Designing a minibinder for an antibiotic biosynthesis monooxygenase

Our target is an antibiotic biosynthesis monooxygenase from Spirochaetales, or possibly one domain of it. The site is a helical surface where small side chains lie among several glutamates.

The target sequence: MIVRVIRVHVKPEYIEQFETATRANHEGSLSEEGVLRFDVLRNPEGRGEYLLYEVYANHAATETHKQTSHYAVWKETVAEMMARPRESESYEVVAPTGRAAWKVSEA

The starting binder, 70 residues long: SADEKEEARLKKMKKGALRKLHGYIDLAREAKRAGKPPKIVAYYEAKATYYINRAISLNERLMKVEARMQ

Here is the predicted structure of the unmutated complex.
């Protein structure tokens, strides 16, 4: 499993537009077999700061995500909304190690 | 070629869908700022969501055409 953390800073005038577009990318991303979670988190101080918390089955799933239509549309749509370049970091899992512990809606 | 014509057509349609998307996002934001009834804001947000999904569908078709042209 690969965990990707994306820090996003959105221009204040685009906050609602960013959230609308990012909800669509979230929904599309959860339809991908290789995506275990795709969380969209807002800083409660309300200053256009977001964290995308993404969990992928493996490295190949991270590349598959970048080839999807929902990612492509998101990237194009939000490009003008960024106050600064988004920052991406990747992590490997130390704990928990079970796939089921990471999957959000699987019953 | 037929593929080149379809690619150009799909790019134009996708651009139009994205323009509509941004228009409805702006309308929703402006309506909320102006204190319009919540149902008006919700209508504009629903239209924005429609055009996001339309752009995704058009882009999927475009990606298939471009893959054939490689």
């Amino acid at each position: 499993m690969i965990v990707r953390v994306i820090r996003v800073h959105v221009k204040p005038e685009y906050i609602e537009q960013f959230e609308t577009a990012t909800r669509a990318n979230h929904e599309g991303s959860l339809s991908e077999e290789g995506v275990l979670r795709f969380d969209v988190l807002r800083n409660p101080e309300g200053r256009g700061e977001y964290l995308l918390y993404e969990v992928y089955a493996n490295h190949a799933a991270t590349e598959t995500h970048k080839q999807t239509s929902h990612y492509a549309v998101w990237k194009e749509t939000v490009a003008e909304m960024m106050a600064r370049p988004r920052e991406s970091e990747s992590y490997e899992v130390v704990a928990p190690t079970g796939r089921a512990a990471w999957k959000v809606s699987e019953a | 070629s037929a593929d080149e014509k379809e690619e150009a057509r799909l790019k134009k349609m996708k651009k139009g869908a994205l323009r509509k998307l941004h228009g409805y996002i702006d309308l929703a934001r402006e309506a909320k700022r102006a204190g319009k009834p919540p149902k008006i804001v919700a209508y504009y947000e629903a239209k924005a969501t429609y055009y996001i999904n339309r752009a995704i569908s058009l882009n999927e078709r475009l990606m298939k055409v471009e893959a054939r042209m490689q």

Every structure here, and every gain, loss or tie, is a computational estimate and not a measurement.

The binder presents two helices. On the first, Leu21 and Ile25 rest against target Thr77 and Gln17, while Lys14 and Lys32 form salt bridges with target Glu76 and Glu16. On the second, Ile52, Ala55 and Ile56 cover a patch that includes target Ala21 and Val73, and Asn59, Glu60 and Met63 gather around target Ser69. Each variant mutates the best binder so far, which we call the incumbent.

What does Ile52Leu + Ile56Gln do to affinity? Predicted affinity falls sharply. Ile52 covers target Thr20, Ala21 and Ala24, and Ile56 covers target Ser69, His70 and Val73, but the variant has no reliable placement. Reshaping one hydrophobic side chain and making the other polar probably spoils the fit, though we cannot divide the blame.

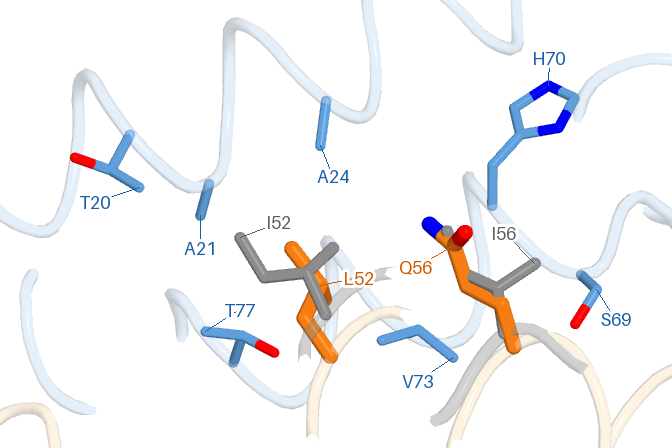
Ile52Leu + Ile56Gln near target Ala21 and Val73, with old side chains gray, new ones orange and target residues blue. Here and below, any dashes link polar atoms that lie close in one sampled model; the text follows the consensus of the predictions, so the two can differ.

Is Lys14Gln + Leu18Arg + Asp26Asn, all on the first helix, predicted to be an improvement? No, it is a long step backward, with no convincing bound arrangement. Glutamine cannot keep the salt bridge from Lys14 to target Glu76, and arginine puts a long, charged side chain where Leu18 grazes target Val73, Glu76 and Thr77. Either could be costly.

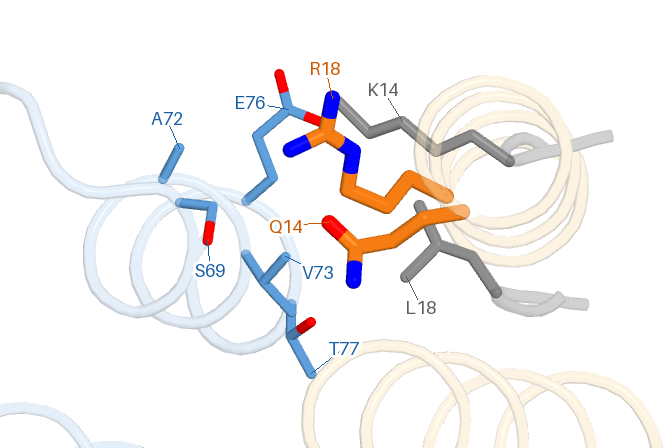
Lys14Gln + Leu18Arg with target Val73, Glu76 and Thr77.

Would Asp26Asn alone loosen the binder's grip? No, the modelled grip stays about the same. Neither side chain has a lasting contact with the target, which suggests that the previous loss comes from position 14, position 18 or both. The starting design remains the incumbent.

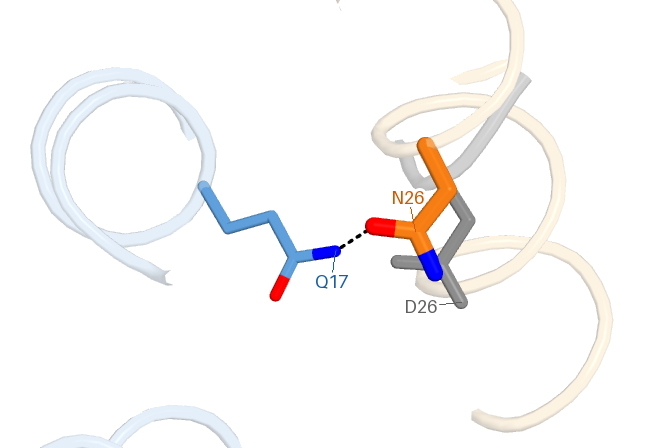
Asp26Asn with target Gln17.

How should Asn53Lys rank against the incumbent? Above it in predicted binding, so we carry it forward. The contacts do not explain why: neither residue at this second-helix position steadily touches the target, and binder Asp26 now sits near the like-charged target Glu80. Perhaps added positive charge suits an acidic site.

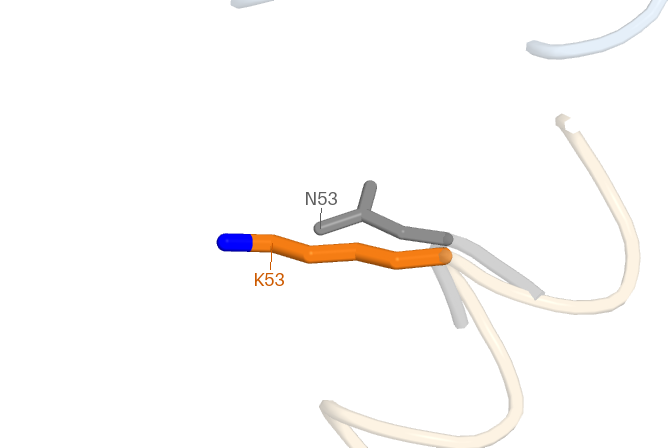
Asn53Lys, with no target residue close enough to be drawn.

What happens to complex formation with Arg29His + Glu60Ile? It is predicted to be disfavoured. The binder docks differently: position 29, on the first helix, leaves target Glu13 and Tyr14 for target Thr68 and Ser69. Position 60 gives up its backbone hydrogen bond to target Ser69 and rests on target Gln17. The new contacts apparently do not repay the old.

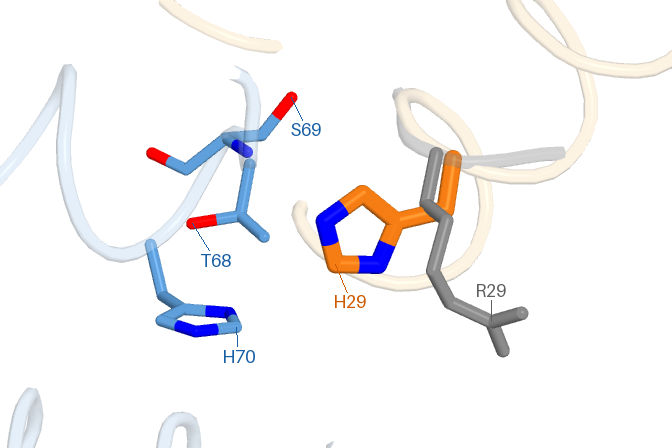
Arg29His near target Thr68, Ser69 and His70, with the old binder laid onto the new pose.

How does affinity respond to Leu18Asn + Ile52Tyr + Glu60Gln? Computed affinity drops steeply, and no dependable complex emerges. A bulky ring replaces Ile52 against target Thr20 and Ala21, the peripheral Leu18 turns polar, and Glu60 loses its charge beside target Ser69. Crowding is plausible, but no mutation is isolated.

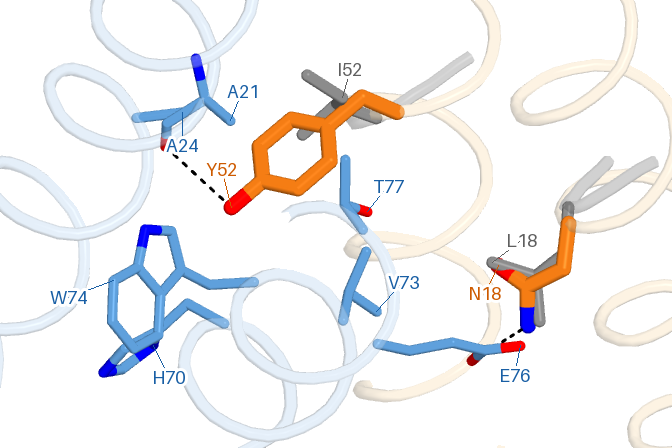
Leu18Asn + Ile52Tyr with target Ala21, Ala24, Val73 and Glu76.

Should we expect Leu18Val + His22Asp + Arg29Phe to improve on the incumbent? No, it is predicted to be far worse and cannot be placed with confidence. Phenylalanine cannot reproduce the hydrogen bond from Arg29 to target Tyr14. Aspartate may also be repelled where His22, on the first helix, brushes target Glu76 and Glu80.

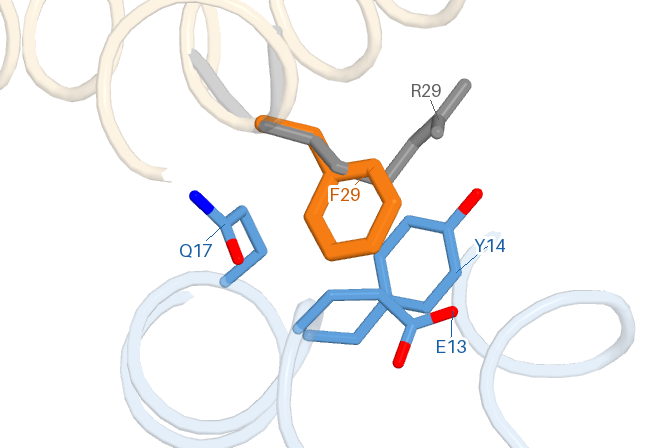
Arg29Phe near target Glu13, Tyr14 and Gln17, with the variant laid onto the earlier pose.

Would His22Glu + Ile52Tyr + Ile56Val lose grip? Yes, its predicted grip loosens. In a shifted pose, Tyr52 hydrogen-bonds to the backbone of target His70 and Trp74, Val56 keeps the partners of Ile56, and Glu22 skims target Gln17. So tyrosine can fit at position 52. However, binder Leu21 and Ile25 come away from target Thr77 and Met81, which may outweigh the added bonds.

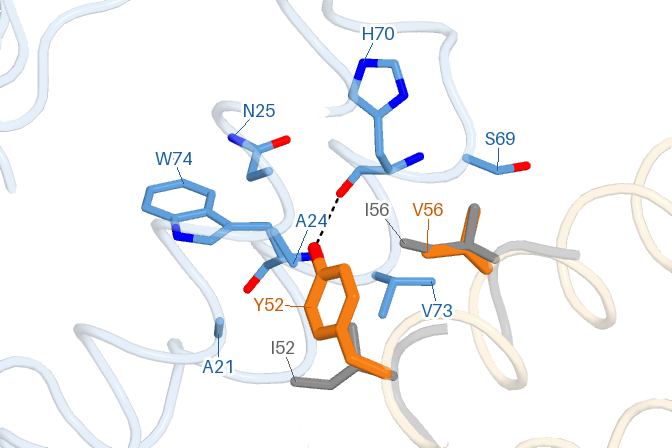
Ile52Tyr + Ile56Val with target Ala21, His70, Val73 and Trp74.

Where does Leu21Gly + Ala28Thr + Glu60Val rank? Far below the incumbent in predicted binding, with no trustworthy pose. Glycine removes the side chain lying on target Thr77 and may weaken the first helix. Threonine near target Gln17 and valine near target Ser69 are also poorer helix formers than the residues they replace.

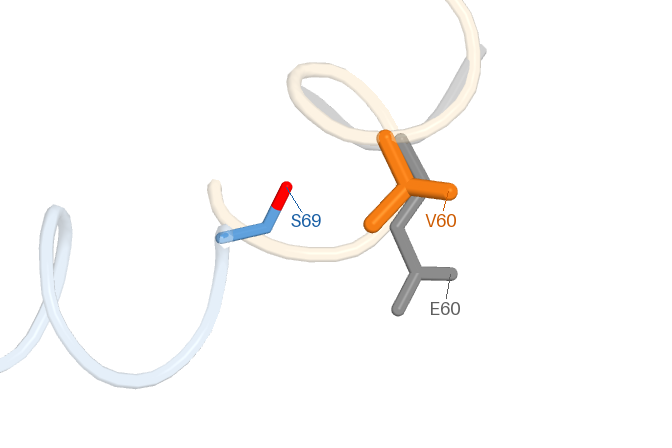
Glu60Val near target Ser69, with the variant laid onto the earlier pose.

Does the modest-looking Glu45Asp + Ala55Val affect complex formation? It is predicted to disfavour it strongly, leaving the binder's position uncertain. On the second helix, Glu45 hydrogen-bonds to target Gln17 and Thr20, and Ala55 sits against target Val73. Aspartate may be too short, valine too bulky, or both.

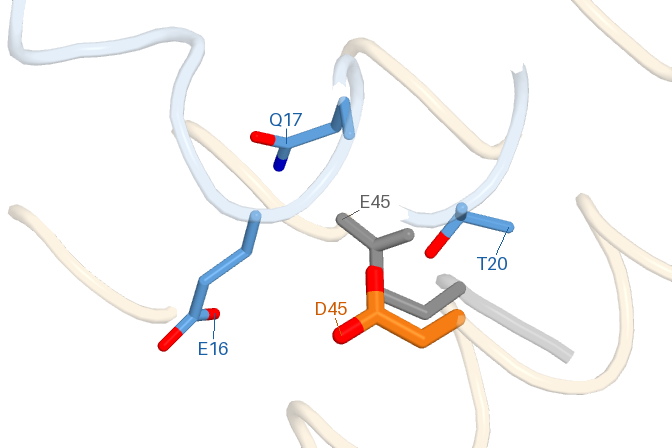
Glu45Asp with target Glu16, Gln17 and Thr20.

What is the effect of Ile56Leu by itself? Predicted affinity decreases greatly, and no credible docking remains. Leucine has the same atoms as isoleucine but branches one carbon farther from the backbone. We can infer that the patch formed by target Ser69, His70 and Val73 is sensitive to shape, and that hydrophobicity alone is not enough.

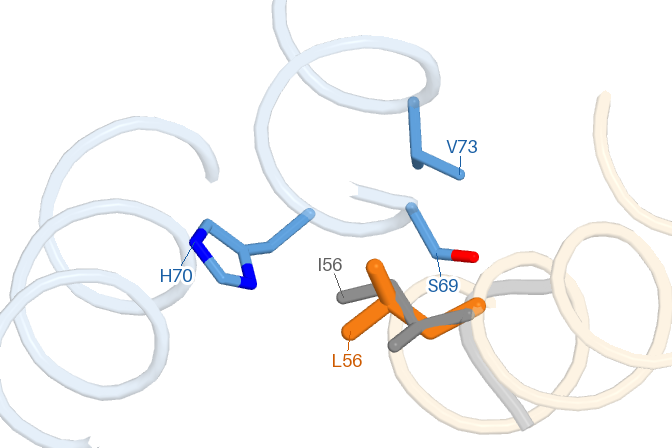
Ile56Leu with target Ser69, His70 and Val73.

Is Leu21Phe + Ile25Tyr predicted to be an improvement? Yes, a large one, and it becomes the incumbent. Phe21 keeps target Thr77 and adds target Gln17 and Thr20. Position 25 moves from target Tyr14 and Met81 to target Glu16, Gln17 and Thr20, hydrogen-bonding to the last. The pose shifts, and binder Lys14 again pairs with target Glu76. The rings plausibly cover this surface more fully, though neither earns the credit alone.

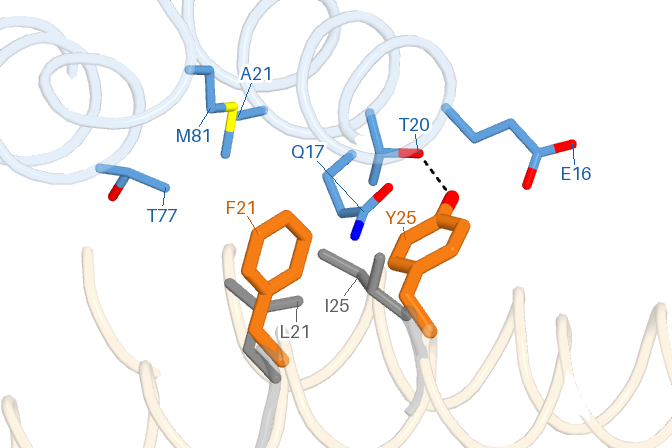
Leu21Phe + Ile25Tyr near target Gln17, Thr20 and Thr77, with the old binder laid onto the new pose.

Would Arg29Lys weaken the grip? No, the computed grip is essentially unchanged, and we keep arginine. In this pose Arg29 only grazes target Glu13, whereas lysine hydrogen-bonds to that residue's backbone. The charge is preserved, and one bond at the rim seems to count for little.

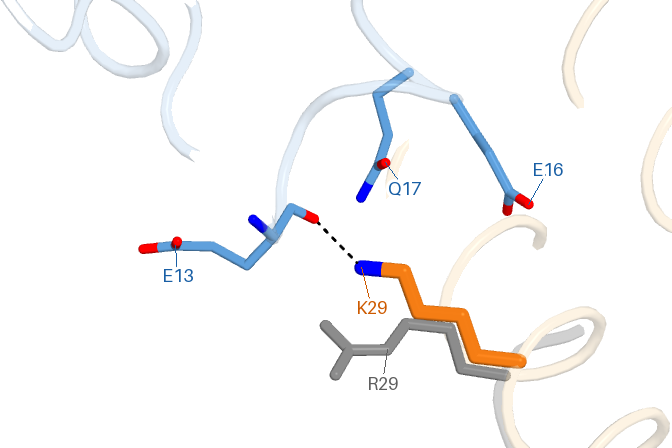
Arg29Lys with target Glu13, Glu16 and Gln17.

How does Phe21Leu + His22Arg + Glu45His rank? Above the incumbent in predicted binding, so all three are kept. Leu21 retains only target Thr77, and Arg22 lightly touches target Glu76 and Glu80. His45 replaces a negative charge near target Glu16, rests against that residue and hydrogen-bonds to target Gln17. Binder Tyr25 gains bonds to the backbone of target Gln17 and Ala21, although binder Lys14 loses its salt bridge. Better charge matching is a reasonable explanation, and the ring at position 21 appears dispensable here.

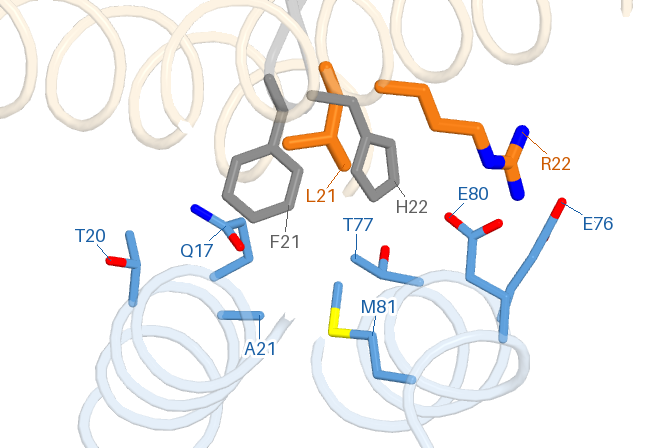
Phe21Leu + His22Arg with target Glu76, Thr77 and Glu80.

What should we expect of complex formation with Leu21Arg + Ile56Ser? It is predicted to be heavily disfavoured, with no well-defined binding mode. Arginine brings charge to the contact with target Thr77, while serine is probably too small and polar to cover target His70 and Val73. Both helices lose a hydrophobic side chain at once.

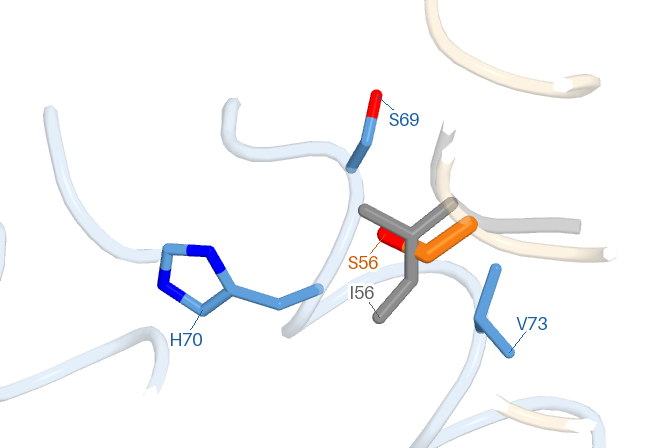
Ile56Ser with target Ser69, His70 and Val73.

How does His45Glu + Lys53Tyr + Met63Gln change affinity? Modelled affinity falls a long way. Glu45 hardly reaches target Glu16 and Gln17. Lys53, which in the incumbent now forms a salt bridge with target Glu27, gives way to a tyrosine that hydrogen-bonds there and touches target Ala24. Gln63 turns faint contacts with target Gln67 and Ser69 into hydrogen bonds. The more negative charge may cost more than these bonds return.

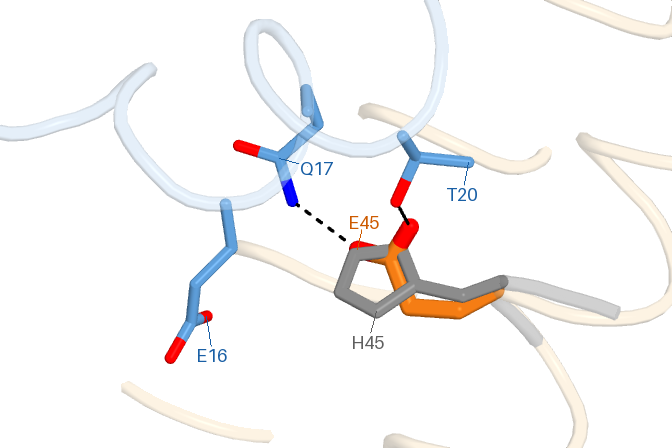
His45Glu with target Glu16, Gln17 and Thr20.

Does Tyr25Thr + His45Glu + Glu60Asp improve predicted binding? No, it is a step backward. Thr25 touches target Glu16 and Gln17 but lacks the tyrosine's hydrogen bonds and its reach to target Met81. Glu45 finds no steady partner, Asp60 still bonds to target Ser69, and binder Leu21 leaves target Thr77. Positions 25 and 45 are the likelier causes, though neither is tested alone.

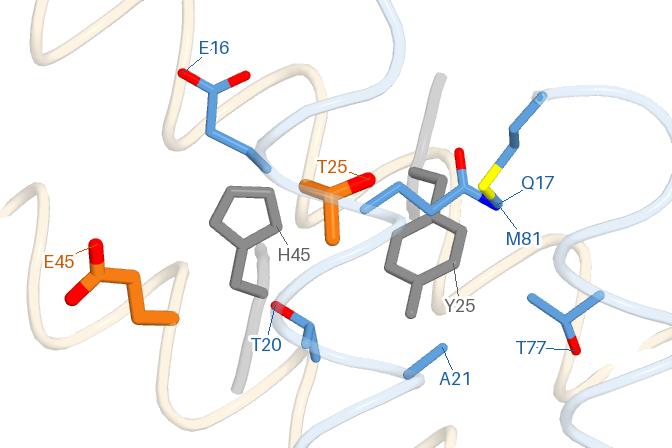
Tyr25Thr + His45Glu with target Glu16, Gln17, Thr20 and Met81.

The best design overall therefore carries His22Arg + Ile25Tyr + Glu45His + Asn53Lys, with position 21 back to leucine. Its interface is confidently modelled, and it is predicted to bind far better than the start.

Its sequence: SADEKEEARLKKMKKGALRKLRGYYDLAREAKRAGKPPKIVAYYHAKATYYIKRAISLNERLMKVEARMQ

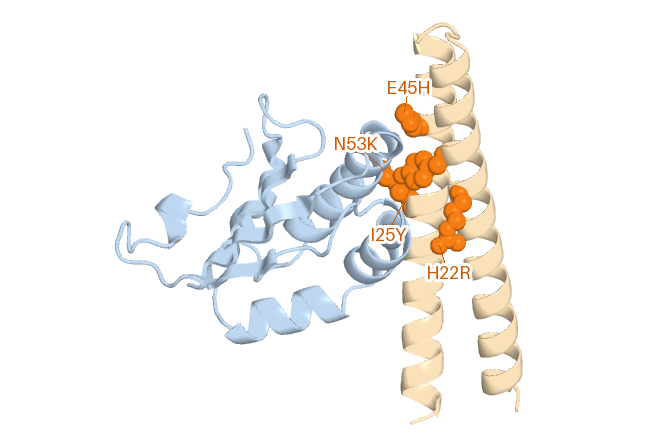
The final complex, with the target pale blue, the binder pale orange and side chains that differ from the start as orange spheres.

What, then, does this target want? The predictions favour a closely fitted hydrophobic centre: binder Leu21 on target Thr77, Ile52 on target Ala21, and Ala55 and Ile56 on target Val73. The case for isoleucine at position 56 is the most direct, since even leucine fares badly. They also favour designs with tyrosine at binder position 25, where it both packs and hydrogen-bonds, while binder Asn59 and the backbone of Glu60 hold target Ser69.

Around that centre, the predictions favour positive or neutral side chains facing the glutamates: binder Lys32 and His45 at target Glu16, Lys53 at target Glu27, and Arg22 near target Glu76 and Glu80. They argue against acids at binder positions 22 and 45, glycine or arginine at 21, and polar or reshaped side chains at 52, 55 and 56, although most of that evidence comes from mutations made together.